The target is NIP7, a 60S ribosome subunit biogenesis protein from the leotiomyceta fungi, possibly just one domain of it: MRQLTEQETKTLFEKLANYTGRSLNNLITTSDDPNDRYVFRLHGNRVYYARLSMVNLASAFPRPNILSLGTCLGKFTKGGKFMMHITALDVIAPHARYKVWIKPNGEMPFMYGGNIVKAHIGRWSEDCPEHAGVVVYNMNDTPLGFGISARSSAESKRLEATAVIIFRQADAGEFLRSEDTLFTT

The starting design is a 65-residue minibinder: EIELDLDDVDGDPVILDDYFVYEDDDGDIIYSVVVVWFDDDDNLHFRFYYLNADGEILEVKEEVN

The two are predicted to dock like this:
């Protein structure tokens, strides 16, 4: 595992900020313990969000268990973009700026890999611009995944019931469909 | 331990206390430190400090997104 370069850090933080806005600073500084803060580490093409103490402990061993060190946020592509994985949901959801709550009729379609249409929308946390990162919740406040707004929340009010409002990026159903693609080391 | 003067930053800067370490072409150790903050318009700013092993600032770069 290694630290991220400047460009990798910029690319990662820009992606995270699209979901968190200003709360990115809280995500970066997460921890009440100044001696055991969270850090970002690259292993292969995957970025891990882990406590510094666990990273340091793992470096003392020849073959550390990467899955026990922290949370995989996603991976860098060959094109230099960062793709967030569903495993990042628990890290970003507490800091999400834009949230959508979907009705019960939208839960199964979303968790089977579908996009969110207008008919699925219950409410928004605030007015959401187009192309923003959005964390998706059910009506019981359970995070289900995340996506990118295809249309602003304001424009969506004028669209038909079948119009796509959020492009799915990741959903909790991925844990059931493809475990080996999410937890490779 | 790295000390940076951030008095010119108009906001609440966060130093990513986890810097990238590499060797330049001459074999000297270089530390790259990232500072981030949001301005009043919610733009994300990056400032990259490049330091030698003695803590001297060799270069500073800034980007805004």

The site on the target includes a helical surface carrying E6, T9, K10, F13 and E14, followed by R22, N25 and I28. Nearby are R37, the strand residues V39 to R41, and the N-terminal stretch from R2 to T5. The binder lays its strands against the helices and reaches toward R37 and R41 with a loop.

All structures and outcomes here are computed, not measured. Each round applies mutations to the working design, the best so far, and is judged against it.

## Round 1: N65->S

For N65->S, the computed result is tighter binding. At the end of the binder's last strand, N65 rests against the target's E14. Serine keeps that contact and adds a hydrogen bond, perhaps because its short side chain places a hydroxyl within reach of the glutamate. S65 joins the working design.

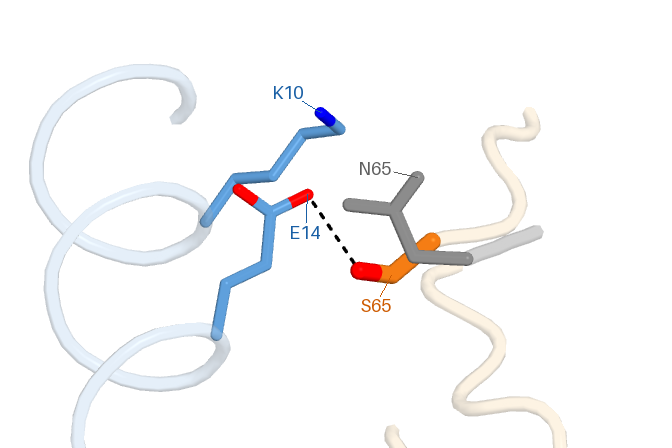
N65->S near the target's K10 and E14, with the old side chain in gray, the new one in orange and target residues in blue. Each close-up shows one of several predicted models, with close polar atoms joined by dashes; a bond that most other predictions lack is treated as absent in the text.

## Round 2: V14->D + D18->M + F20->T

Given V14->D + D18->M + F20->T, the binder will likely bind far worse. On the first strand, V14 lies against the target's N25, I28 and T29, while aspartate reaches only N25. In the loop, D18 has a salt bridge to the target's R41 and contacts with Q3 and V39; methionine gives these up and merely grazes R37. T20 trades phenylalanine's contact with the target's T5 for a hydrogen bond to Q3.

Lost nonpolar contact and a lost charge pair are both plausible causes, but their shares cannot be separated. All three mutations are dropped.

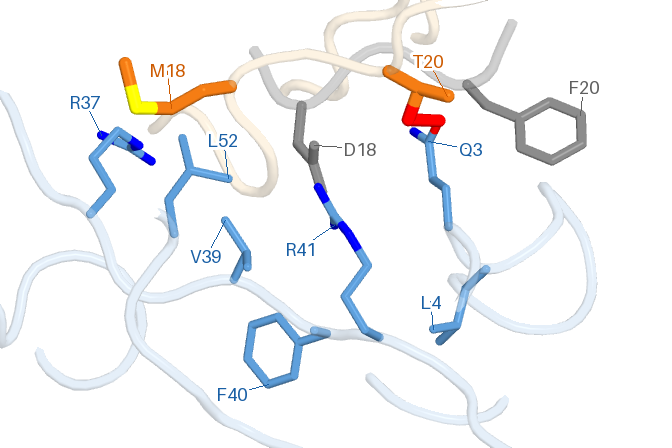
D18->M and F20->T, with target residues including Q3, R37, V39 and R41.

## Round 3: V14->I + F48->Y + Y50->R

Following V14->I + F48->Y + Y50->R, the complex is predicted to be more stable. I14 covers the same target residues as valine with a little more hydrocarbon. On the binder's fourth strand, Y48 keeps a ring against the target's E6, and R50 turns tyrosine's hydrogen bond with E6 into a salt bridge.

That charge pair is an appealing explanation, though no mutation is tested alone. All three are carried forward.

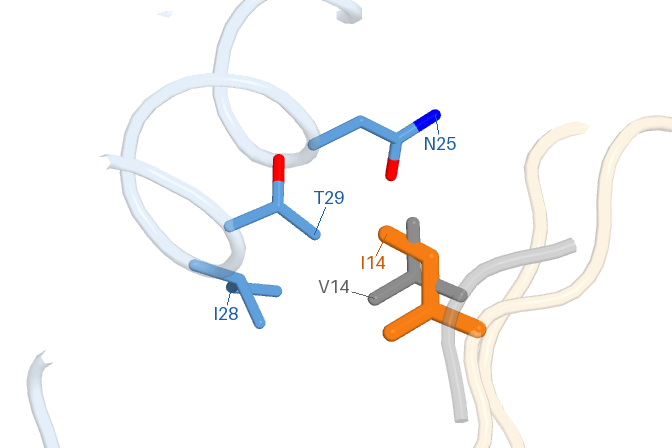
V14->I beside the target's N25, I28 and T29.

## Round 4: V36->I

The forecast for V36->I is a neutral change. This residue on the binder's third strand sits against the target's F13, and isoleucine does the same. Either branched side chain seems to suit the aromatic ring, and the extra carbon finds no new partner. V36 stays.

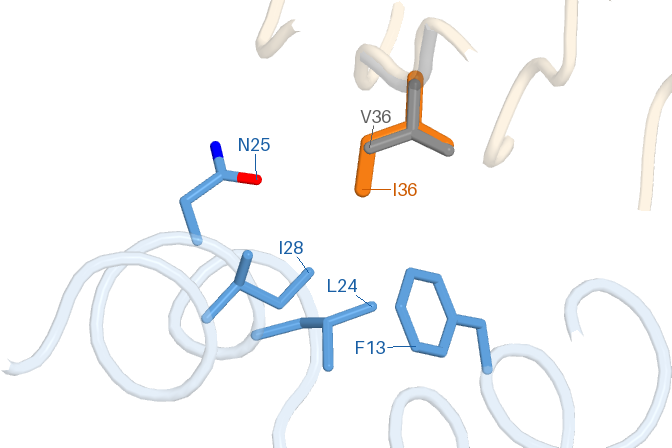
V36->I with the target's F13, L24, N25 and I28.

## Round 5: E3->N + V34->I

With E3->N + V34->I, the binder roughly matches the working design in predicted binding. Binder position 3 is in a loop and makes no lasting target contact as either residue. On the third strand, V34 only brushes the target's T9, whereas isoleucine settles against both E6 and T9. The added contact brings no evident gain, and neither mutation is kept.

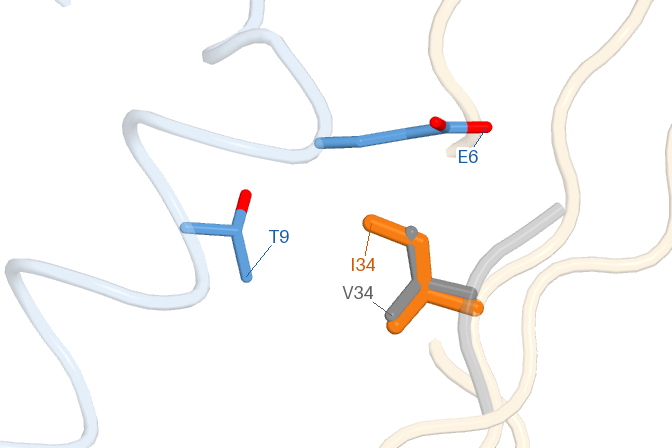
V34->I next to the target's E6 and T9.

## Round 6: F38->Q

F38->Q gives much weaker computed binding. From the third strand, the binder's F38 spreads across the target's G21, R22, L24 and N25. Glutamine replaces all that with a hydrogen bond to the G21 backbone.

Glycine has no side chain, which leaves room for a broad ring to lie close to the helix. A flexible polar group probably cannot make up for that buried surface. F38 stays.

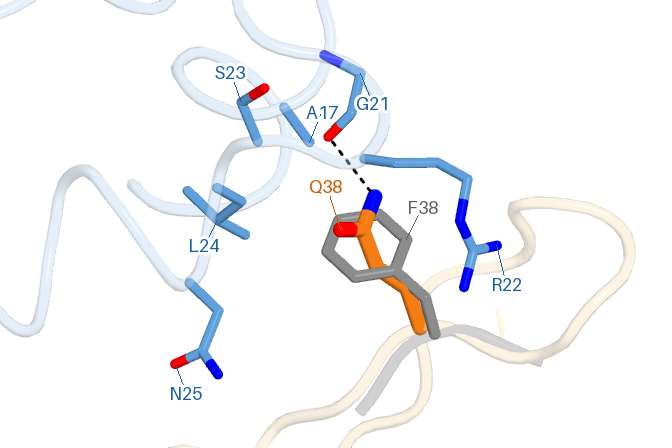
F38->Q among target residues including A17, G21, R22, L24 and N25.

## Round 7: D39->Y

If the binder carries D39->Y, expect it to bind far worse. The binder's D39 makes a backbone hydrogen bond with the target's R22, while tyrosine has no stable contact with the target. Nearby, the binder's D42 stops resting against R22, and F38 loses the target's N25.

Tyrosine has the same backbone atoms as aspartate, so the effect may be indirect: a bulky ring could shift this part of the binder. Removing a negative charge near an arginine may also matter. D39 is retained.

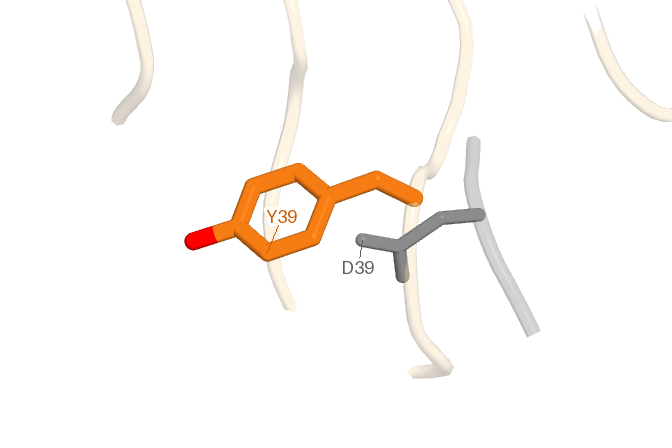
D39->Y, with no target residue close enough to be drawn.

## Round 8: Y48->R

After Y48->R, the modelled complex is much less stable. Arginine keeps tyrosine's contact with the target's E6 and even adds a salt bridge, while the binder's S32 no longer presses against E6 and its L44 loses the target's L24.

The binder's R50 already pairs with E6, so another arginine may crowd positive charge there, close to the target's K10. The flat ring shared by phenylalanine and tyrosine may also be a better fit. Y48 stays.

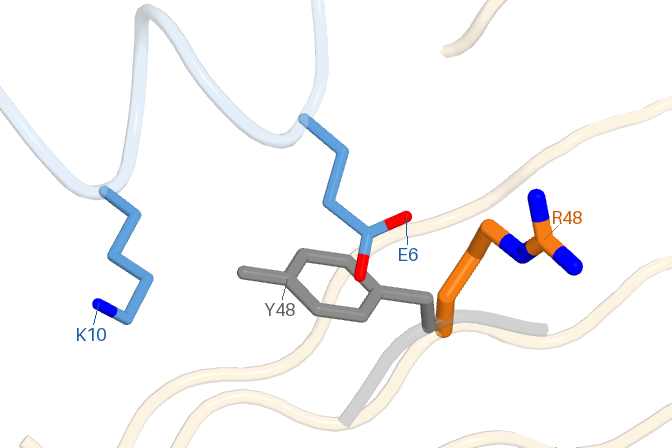
Y48->R with the target's E6 and K10.

## Round 9: V34->I

On its own, V34->I comes out as a neutral change in the prediction. Isoleucine again extends valine's faint touch on the target's T9 into contact with E6 and T9. This suggests that E3->N was not hiding a benefit in round 5. The working design keeps V34.

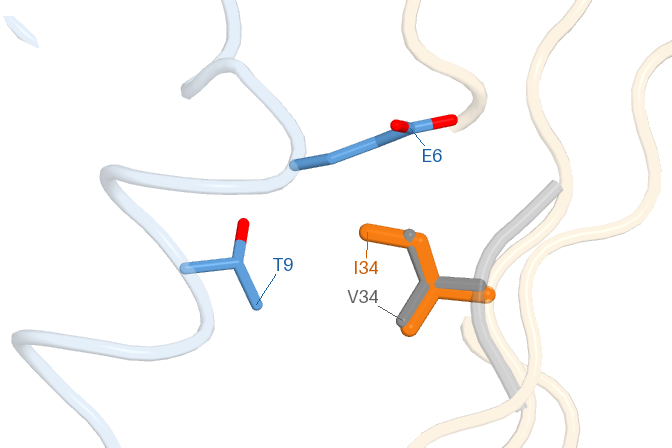
V34->I beside the target's E6 and T9.

## Round 10: D18->W

A binder with D18->W is predicted to underperform the working design. Tryptophan makes a backbone hydrogen bond with the target's Q3, but gives up aspartate's contact with V39 and its salt bridge to R41.

Methionine lost the same salt bridge in round 2. Both results fit the idea that this loop position needs a negative charge more than a large nonpolar group. D18 stays.

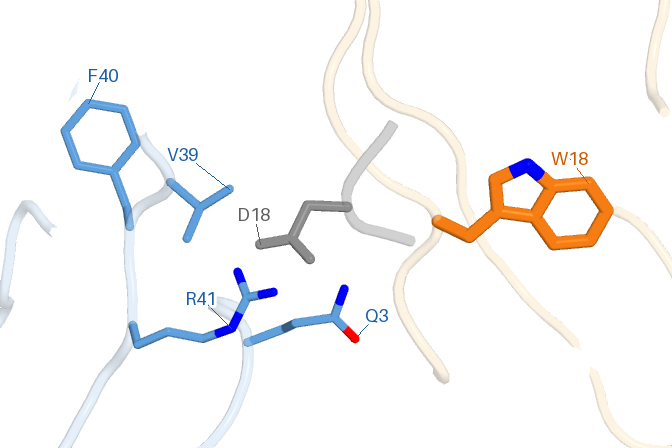
D18->W near the target's Q3, V39, F40 and R41.

## Round 11: D12->P + Y19->L

For D12->P + Y19->L, the calculation gives tighter binding. Both are binder loop positions. Residue 12 only skims the target's N25 before and after, while residue 19 goes from a faint touch on Q3 to resting against E6. Next door, the binder's F20 gains contact with the target's R2 and a backbone-to-backbone hydrogen bond with L4. The binder's I14 also trades the target's T29 for L24.

Proline may stiffen its loop, and leucine may let the backbone at F20 settle closer to the target, but neither effect is isolated. Both mutations enter the working design.

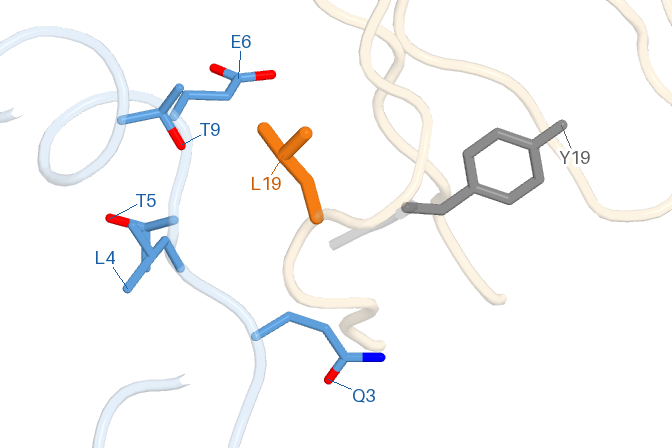
Y19->L with the target's Q3, L4, T5, E6 and T9.

## Round 12: V34->I

Given V34->I in this updated background, the binder will likely bind no differently. I34 reaches the target's E6 and T9 as before, while the binder's L19 loses E6 and F20 loses Q3. Contacts appear to be traded without net gain, so V34 remains.

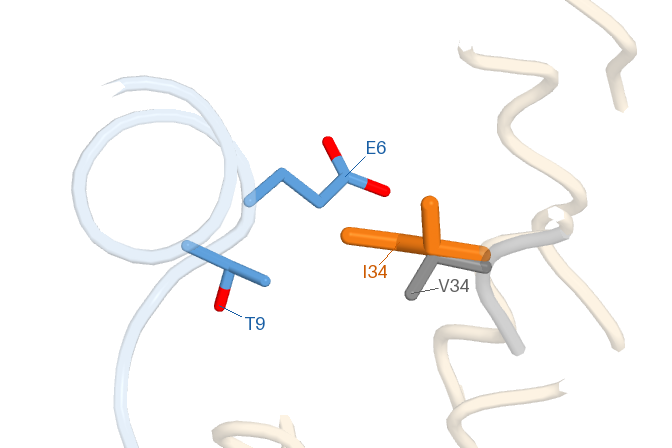
V34->I alongside the target's E6 and T9.

## Round 13: V34->I + V36->I

Following V34->I + V36->I, the complex is expected to be about equally stable. I34 adds its contacts with the target's E6 and T9, I36 takes over valine's place against F13, and the binder's L19 again lets go of E6. Mutations that were neutral separately are neutral together, and both valines stay.

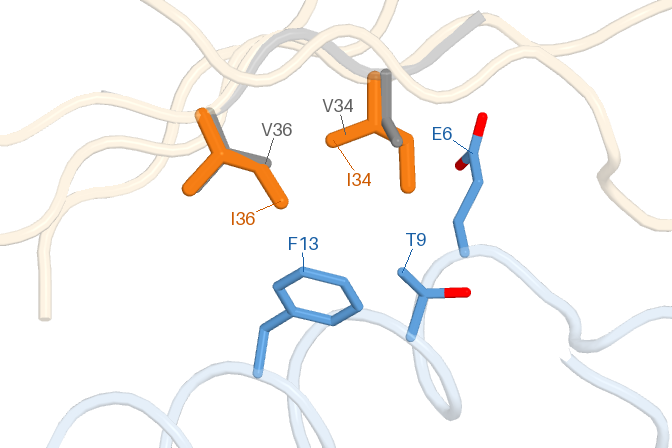
V34->I and V36->I with the target's E6, T9 and F13.

## Round 14: V34->I + V36->I + Y49->F

The predicted effect of V34->I + V36->I + Y49->F is neutral. The isoleucines meet the same target residues as in round 13. On the fourth strand, binder position 49 has no persistent target contact with or without its hydroxyl, which probably explains why it adds nothing. None of these is adopted.

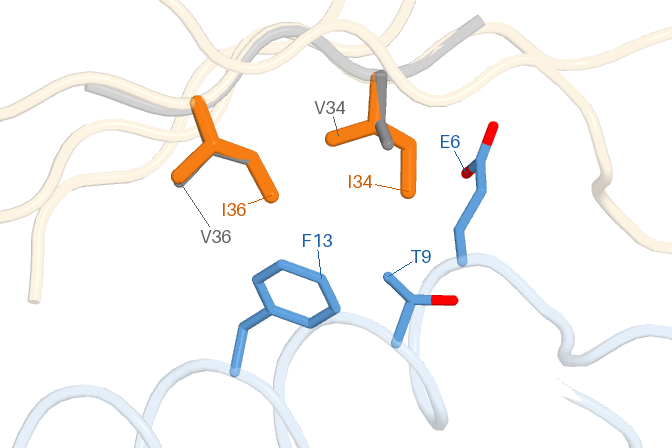
V34->I and V36->I beside the target's E6, T9 and F13.

## Round 15: E3->N

E3->N leaves the binder about level with the working design in computed binding. Neither side chain holds a contact with the target, so removing this loop's charge at position 3 seems to matter little. E3 stays.

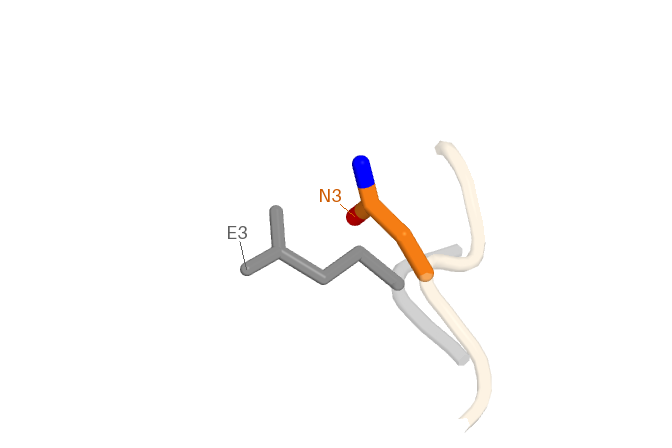
E3->N, with no target residue near enough to be shown.

## What this target wants

The best design overall is the one from round 11: EIELDLDDVDGPPIILDDLFVYEDDDGDIIYSVVVVWFDDDDNLHFRYYRLNADGEILEVKEEVS

It carries D12->P + V14->I + Y19->L + F48->Y + Y50->R + N65->S. Its predicted binding is far better than the starting design's, and its interface is modelled with confidence.

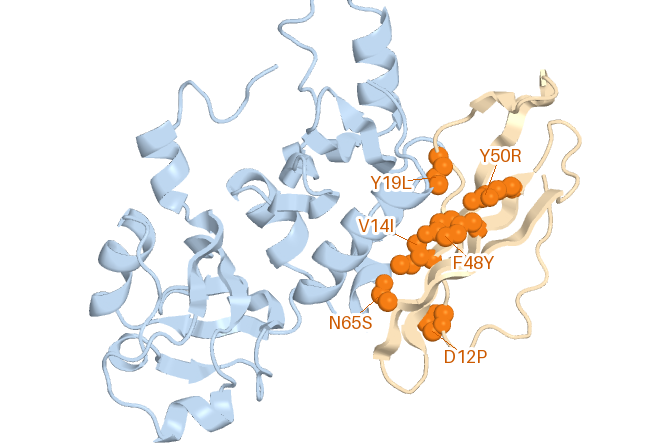
The final complex, with the target in pale blue, the binder in pale orange and side chains that differ from the start as orange spheres.

The predictions favor nonpolar coverage of the target's helices. The binder's F38 supplies a ring over A17, G21, R22 and L24, and I14 puts a branched side chain against L24, N25 and I28. The binder's L16, V36 and F46 surround the target's F13, although of these only position 36 was varied.

Around that core, they favor matched polar partners: the binder's D18 for R41, D39 at R22, and a small hydroxyl at S65 for E14. The target's E6 is best served by a ring at binder position 48 alongside R50. The binder's F20 lies along the target's N-terminus in a design that also has P12 and L19. Like I14 and R50, those two were favored only as part of a group.

The predictions argue against trading the ring at 38 for glutamine or the ring at 48 for arginine, and against replacing D18 or D39 with bulky uncharged residues. Isoleucine at 34 or 36, and the changes tried at 3 and 49, make little computed difference. A new contact, even a salt bridge, does not by itself mean better predicted binding.